Editing a minibinder against a bacterial ferredoxin

The starting design is a 94-residue minibinder that rests its third and fourth helices against a patch of helices and loops on a bacterial ferredoxin. Nobody has measured binding here: structures and outcomes alike are computed predictions.

Target sequence: MADSEKQQSQLESMAAQVGVLDARRHIFLCCDQTKPKCCAPEAGLAAWDYLKRRLSELGLERAGILRTKANCLRVCLHGPVAVVYPDGVWYHSMTIDNIERVIQEHLIGGKVVAEFAFVERPLP

Starting binder: GSKKWKKILKKFDKKVRKDLKKILKELSPEHRKSLILNLKYLIKMVKSKNFDETFSSKVLFNSIRNLYKKKGGSMSDSEIRALVASIIKQLKAQ

A model of the two together, with the target as the first chain:
């Protein structure tokens, strides 16, 4: 097997394992910043740890819900900040309680949590 | 403090209530809270025009399986799947 074919096969296998091929929604959470502008670093990491745990407990990782830790989403106010694609919904104040609402109402239920949403700009 | 999960269980018939109690007794306190929260949101979602029965069933099954099987729960995947089907059927009928 050529090295490029082996590399392609390995990449496809990993993509399948993390759920890329079945993606339904993808949440990006601003956390783990080198310079903590939108929130305290502890708040961002706590939100990230909660998100990881809850998506795993709910089996959402195997149901097309992807998650990504983002160093910065460039909206550096009232954090933690998150965005959900393809819906293009941007959330502020992503505390643990608010993340749970986004998971349940938006990621599972398909309904934007308007209370914390500050932009809605779906990708075409 | 007082928990509202007994009120949630009243929404279901005797068999579903028995199965849910069995699971709740076998879960850790933290995982018990997780399952109750999941059920609370499911109850709200079945009334929504956005409700996706297939996706919600998959999520509830995955949730119970992940919380329960990690802790050595006694119900099989087949039993959990039947329970999930009954839960959603009964909630839709209300």
């Amino acid at each position: 097997m050529a090295d490029s074919e082996k590399q392609q096969s390995q990449l496809e296998s990993m993509a399948a394992q993390v759920g890329v091929l079945d993606a339904r929604r993808h949440i990006f959470l601003c956390c783990d910043q080198t310079k903590p502008k939108c929130c305290a670093p502890e708040a961002g990491l706590a939100a990230w740890d909660y998100l990881k745990r809850r998506l795993s407990e709910l089996g959402l990782e195997r149901a097309g819900i992807l998650r990504t830790k983002a160093n910065c989403l460039r909206v550096c106010l009232h954090g933690p900040v998150a965005v959900v694609y393809p819906d293009g919904v941007w959330y502020h104040s992503m505390t643990i309680d608010n993340i749970e609402r986004v998971i349940q109402e938006h990621l599972i239920g398909g309904k934007v949590v308007a209370e914390f949403a500050f932009v809605e700009r779906p990708l075409p | 403090g007082s928990k509202k999960w007994k009120k949630i269980l009243k929404k279901f018939d005797k068999k579903v209530r028995k199965d849910l109690k069995k699971i709740l007794k076998e879960l850790s306190p933290e995982h018990r809270k997780s399952l109750i929260l999941n059920l609370k949101y499911l109850i709200k979602m079945v009334k929504s025009k956005n409700f996706d029965e297939t996706f919600s069933s998959k999520v509830l099954f995955n949730s119970i399986r992940n919380l329960y099987k990690k802790k050595g729960g006694s119900m099989s995947d087949s039993e959990i799947r039947a329970l999930v089907a009954s839960i959603i059927k009964q909630l839709k009928a209300q």

Along the binder's helix 3, Ser34 and Asn38 hydrogen-bond to target Arg54, while Leu37, Tyr41 and Met45 follow the target stretch from Glu100 to Ile108. Binder Asp52, in the following loop, pairs with target Arg24. On helix 4, Phe55 nestles among target Arg24, Ala63 and Ile108, and binder Asn62 and Asn66 hydrogen-bond to the target's backbone. Each candidate edits the binder and is compared with the best design so far.

Should Leu37Lys + Phe55Gln bind worse than the starting design? Prediction: yes, far worse. Lys37 still leans on target Glu100. Gln55 hydrogen-bonds to target Arg24 and the backbone of Ala63 and Leu107, but those bonds may be poor compensation for an aromatic ring in a partly nonpolar site.

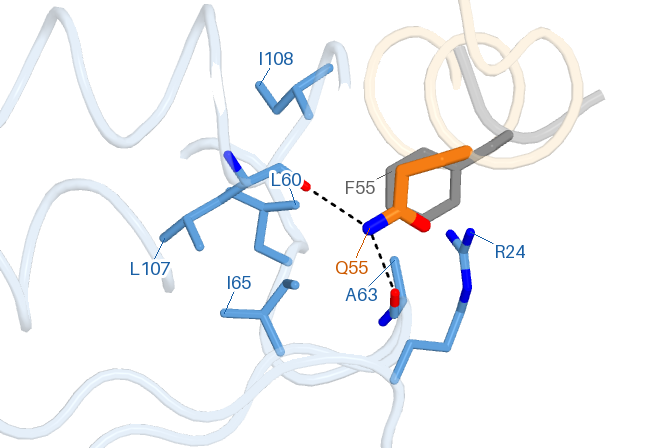
Phe55Gln near target Arg24, Ala63, Leu107 and Ile108, with the old side chain gray, the new one orange and target residues blue. In every panel, a dashed line is a polar contact in that particular model; only those that persist from model to model count as bonds in the text.

Is the binder improved by Leu37Ser + Leu67Val? Prediction: it appears not; binding worsens. Ser37 only grazes target Glu100, and Val67, on helix 4, no longer reaches target Glu57. Both edits shorten a leucine, so lost packing is a plausible cause.

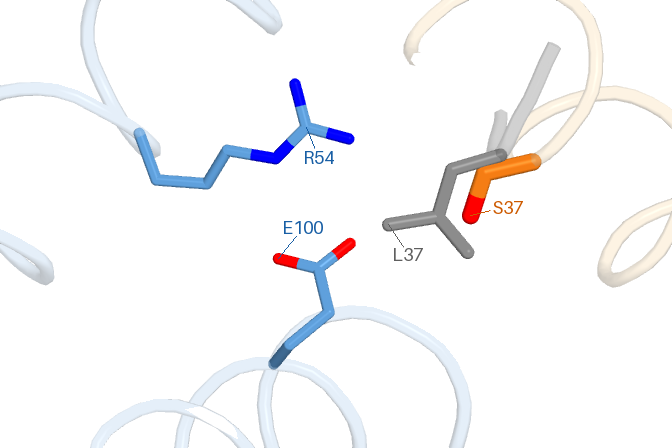
Leu37Ser beside target Arg54 and Glu100.

Gain, loss or no change from His31Asn + Arg65Tyr? Prediction: essentially no change. Position 31, on helix 3, hardly meets target Glu57 with either side chain. On helix 4, Tyr65 removes a positive charge near target Arg62 but finds no lasting contact of its own.

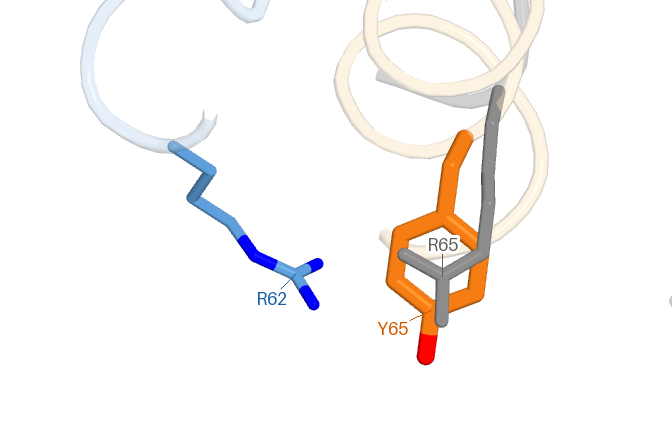
Arg65Tyr with target Arg62.

Does Ser34Arg + Phe55Ala help or harm binding? Prediction: it harms it greatly. The binder cannot be placed reliably, so there are no new contacts to read. Possibly arginine is repelled by target Arg54, the serine's former partner, while alanine leaves the ring's space empty.

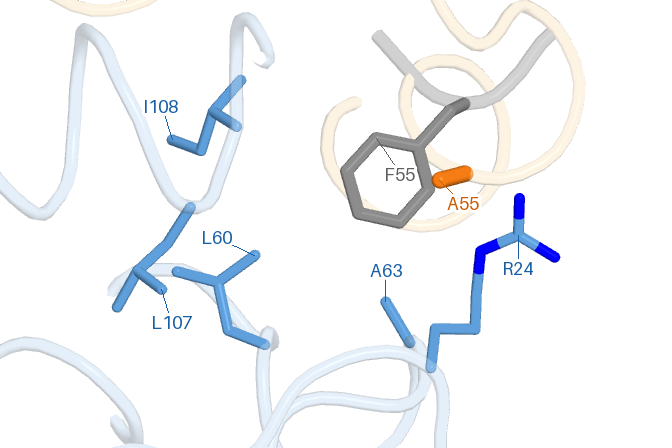
Phe55Ala with target Arg24, Ala63 and Ile108.

Should we expect Ser34Leu + Lys58Ser to bind worse than the best design so far? Prediction: no, about the same. Leu34 trades the hydrogen bond to target Arg54 for packing against it, and Ser58, on helix 4, lets go of target Ala63. Neither original interaction looks essential.

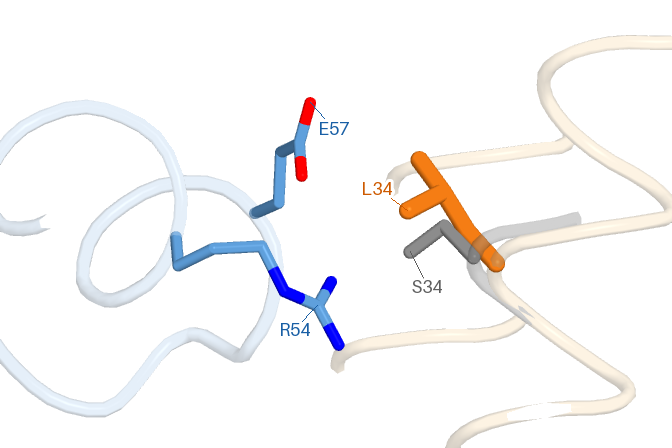
Ser34Leu beside target Arg54 and Glu57.

Does Asn62Glu + Asn66Arg improve the binder? Prediction: it appears not; little changes. The asparagines' bonds to the backbone of target Gly59 and Ser56 disappear. Binder Glu62 forms a salt bridge with target Arg62, but binder Arg66 puts a positive charge near that same residue, so the effects may cancel.

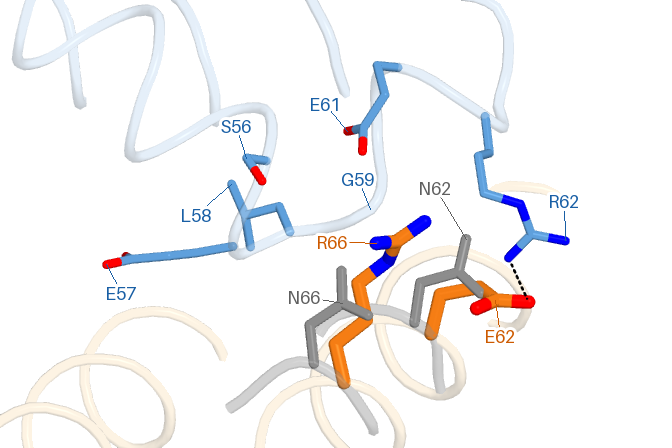
Asn62Glu + Asn66Arg near target Ser56, Gly59 and Arg62.

Is Phe55Ser + Ser63Leu a gain, a loss or no change? Prediction: a loss. Leu63, on helix 4, adds contact with target Glu57 while staying against Leu58. Ser55, however, loses hold of the target, and binder Asp52 parts from target Arg24, which may outweigh the extra packing.

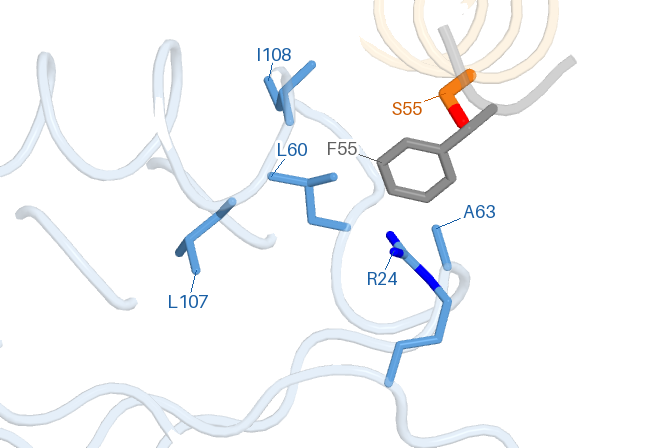
Phe55Ser with target Arg24, Ala63 and Ile108.

Put plainly, does Glu30Leu + Asn62Pro help or harm? Prediction: it harms, severely. No dependable arrangement of the complex emerges to explain why. Glu30, on helix 3, only brushes target Arg53 beforehand, whereas Asn62 bonds to target Gly59. Proline cannot donate that bond and may also distort helix 4.

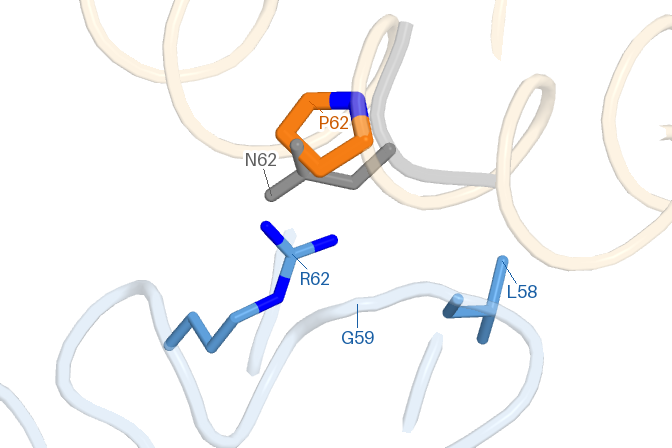
Asn62Pro laid onto the earlier design's pose, near target Leu58, Gly59 and Arg62.

Should Glu30Arg + Phe55Ile weaken binding? Prediction: yes, it binds worse. Arg30 pairs with target Glu57 but also approaches the like charge of target Arg53. Of the ring's partners on the target, Ile55 keeps only Ile108, suggesting that this site needs size and shape as well as hydrophobicity.

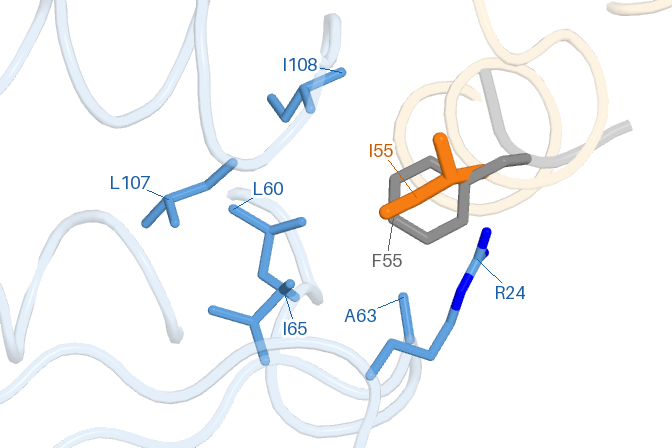
Phe55Ile with target Arg24, Ala63 and Ile108.

Is the binder improved by Met45Arg + Ser48Asp? Prediction: it appears so. Arg45 preserves methionine's contact with target Ile108, extends to Gly109 and hydrogen-bonds to the side chain and backbone of Gln104. In the binder's loop, Asp48 forms a salt bridge with target Lys111, where serine had no steady partner. Either edit or both could be responsible, and both are carried forward.

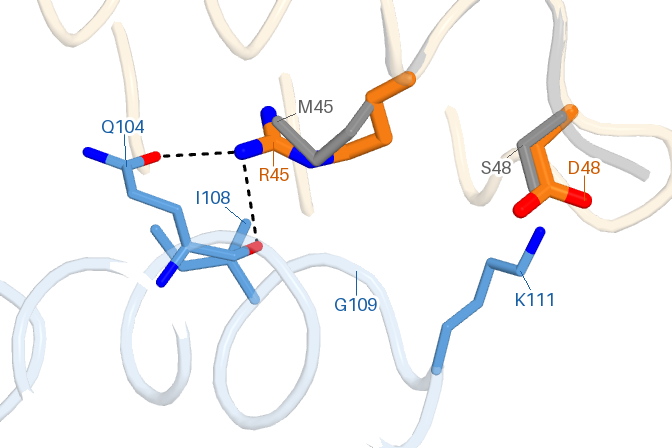
Met45Arg + Ser48Asp with target Gln104, Ile108, Gly109 and Lys111.

Gain, loss or no change from Leu37Ile + Arg45Asn? Prediction: a loss against the new best design so far. Ile37 only skims target Glu100, and Asn45 gives up target Gln104, Ile108 and Gly109. Asparagine can make hydrogen bonds, but is probably too short to make them here.

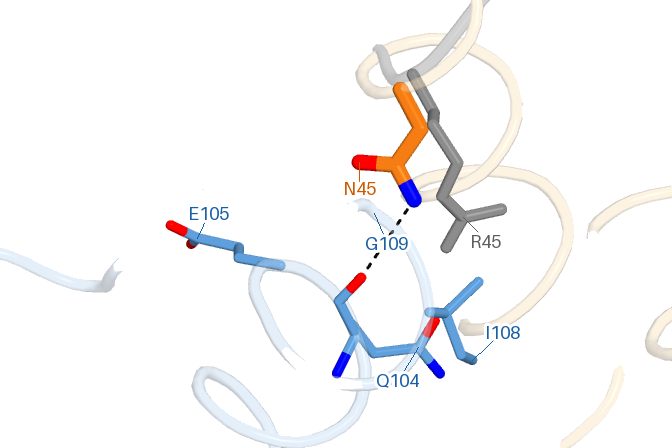
Arg45Asn with target Gln104, Ile108 and Gly109.

Does Tyr41Leu + Asp48Gln help or harm? Prediction: it harms, by a wide margin. Leu41 keeps target Gln104 but loses Glu105, and neutral Gln48 drops the salt bridge to target Lys111. Binder Leu37 and Asn38 also lose contacts, hinting that helix 3 sits less snugly.

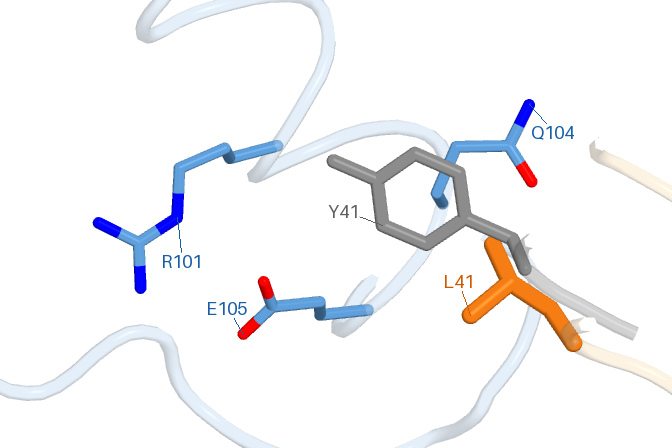
Tyr41Leu near target Arg101, Gln104 and Glu105.

Should Asp52Trp + Asn62Val bind worse than the best design so far? Prediction: yes, far worse. The binder's placement becomes too uncertain to interpret. Chemically, tryptophan cannot replace the salt bridge to target Arg24, nor valine the hydrogen bond to target Gly59.

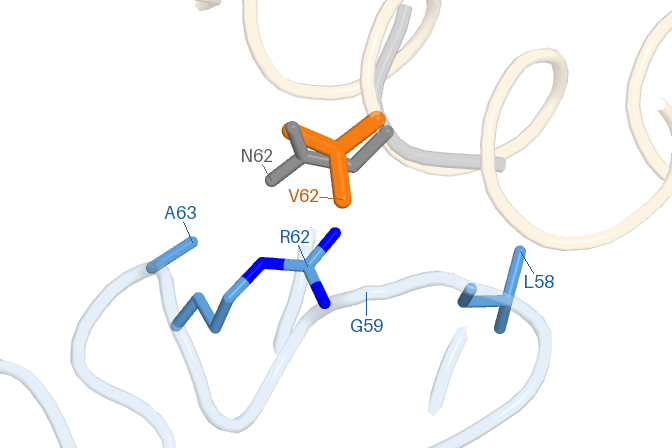
Asn62Val laid onto the earlier design's pose, near target Leu58, Gly59 and Arg62.

Is Arg45Gly + Asp48Ser an improvement? Prediction: it appears not; binding worsens. Neither new residue holds on to the target, so the links to its Gln104, Ile108 and Lys111 vanish. This supports the pair's value without separating their contributions.

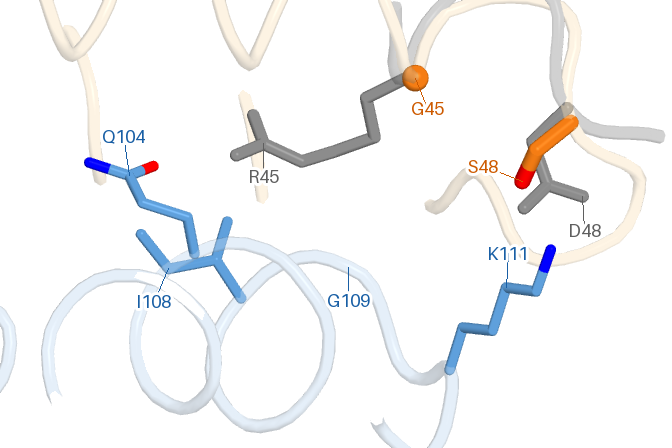
Arg45Gly + Asp48Ser with target Gln104, Ile108, Gly109 and Lys111.

Does Tyr41Ser + Asn62Leu bring a gain, a loss or no change? Prediction: a large loss. Ser41 hydrogen-bonds to target Gln104 but no longer covers Glu105. Leu62 forfeits the bond to target Gly59 and scarcely meets that loop. Either change could loosen the fit.

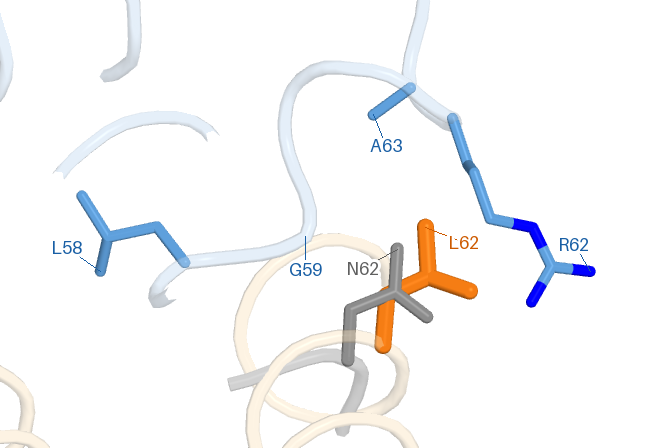
Asn62Leu near target Leu58, Gly59 and Ala63.

Is Asn38Thr + Leu67Phe helpful or harmful? Prediction: harmful. Phe67 rests on target Glu57 as leucine did, while Thr38 loses the hydrogen bonds to target Arg54 and Gln104. That makes position 38 the likelier cause.

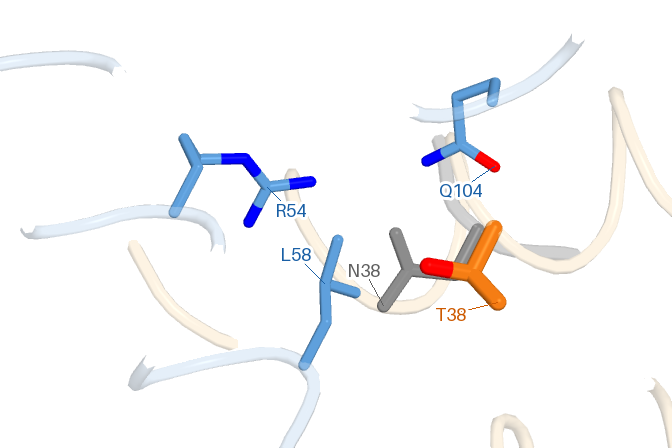
Asn38Thr with target Arg54, Leu58 and Gln104.

Should Trp5Gln + Asn38Asp bind worse than the best design so far? Prediction: no, it should bind better. Asp38 turns the hydrogen bond with target Arg54 into a salt bridge and retains target Leu58 and Gln104, despite lying near the negative Glu100. Position 5, on helix 1, has no regular target contact before or after. The salt bridge is the natural explanation, though the edits are not tested apart. Both are kept.

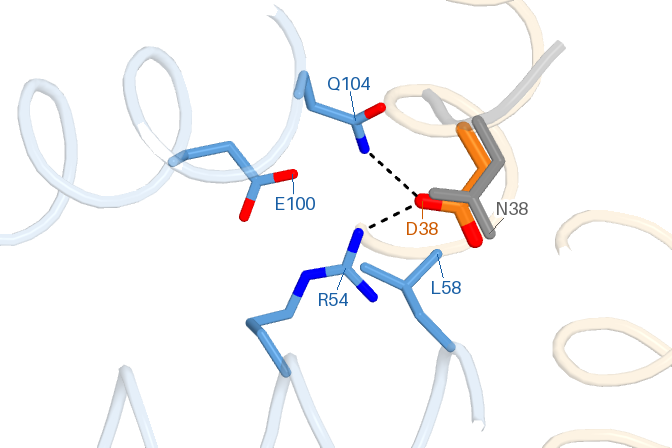
Asn38Asp among target Arg54, Leu58, Glu100 and Gln104.

Is the binder improved by Ser34Glu + Ser63Arg? Prediction: it appears not; binding worsens sharply. Ser34, by now hydrogen-bonded to target Arg53 and Glu57, becomes a glutamate that pairs with target Arg53 and Arg54 but sits near the like-charged Glu57. Binder Glu30 loses its own bridge to Arg53. Binder Arg63 presses on target Glu57 and Leu58, which serine only grazed, yet brings positive charge toward Arg54. The repulsions may outweigh the new attractions.

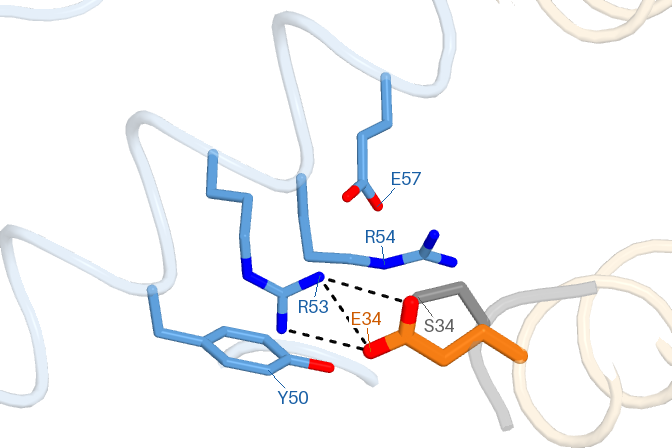
Ser34Glu with target Tyr50, Arg53, Arg54 and Glu57.

Gain, loss or no change from Leu37Phe + Asp38Ser? Prediction: a large loss. Phe37 spreads from target Glu100 onto Gln104, but Ser38 surrenders the salt bridge to target Arg54 and the hydrogen bond to Gln104. Losing that polar anchor is a plausible cause, though the bulkier ring may contribute.

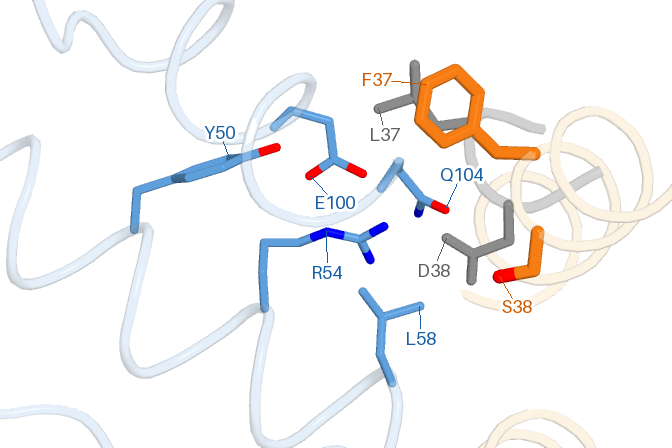
Leu37Phe + Asp38Ser with target Arg54, Leu58, Glu100 and Gln104.

The best design overall carries Trp5Gln + Asn38Asp + Met45Arg + Ser48Asp. It is predicted to bind far better than the start, and its interface is modelled with confidence.

Final binder: GSKKQKKILKKFDKKVRKDLKKILKELSPEHRKSLILDLKYLIKRVKDKNFDETFSSKVLFNSIRNLYKKKGGSMSDSEIRALVASIIKQLKAQ

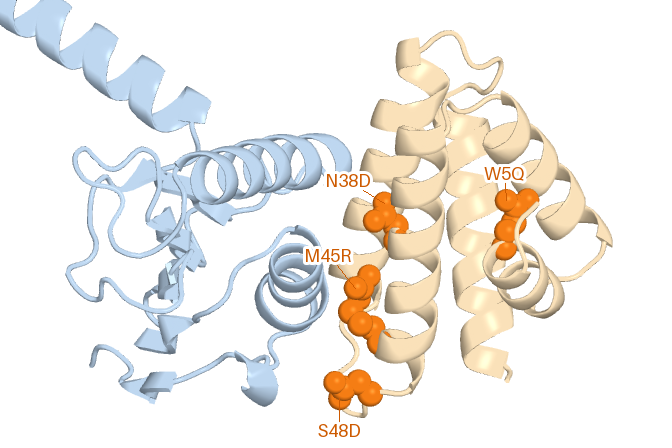
The final complex, with the target pale blue, the binder pale orange and the side chains that differ from the start as orange spheres.

What does this target want from a binder? The predictions favor well-placed charges along helix 3 and the loop after it: aspartate at binder position 38 facing target Arg54, a long arginine at 45 reaching target Gln104 and Ile108, and aspartate at 48 facing target Lys111. They also favor keeping the binder's packing residues, with Phe55 among target Arg24, Leu60, Ala63 and Ile108, Tyr41 across target Gln104 and Glu105, and Leu37 on target Glu100. Binder position 62 seems to need a polar side chain, since glutamate is tolerated in place of asparagine while candidates with proline, valine or leucine fare far worse.

Because the edits come in pairs, each of these preferences is an inference. Taken together, the predictions argue against replacing the aromatic rings at binder positions 41 and 55, putting serine or threonine at 38, shortening 45, or crowding more charges around target Arg53, Arg54 and Glu57, where a side chain attracted to one neighbor can be repelled by the next.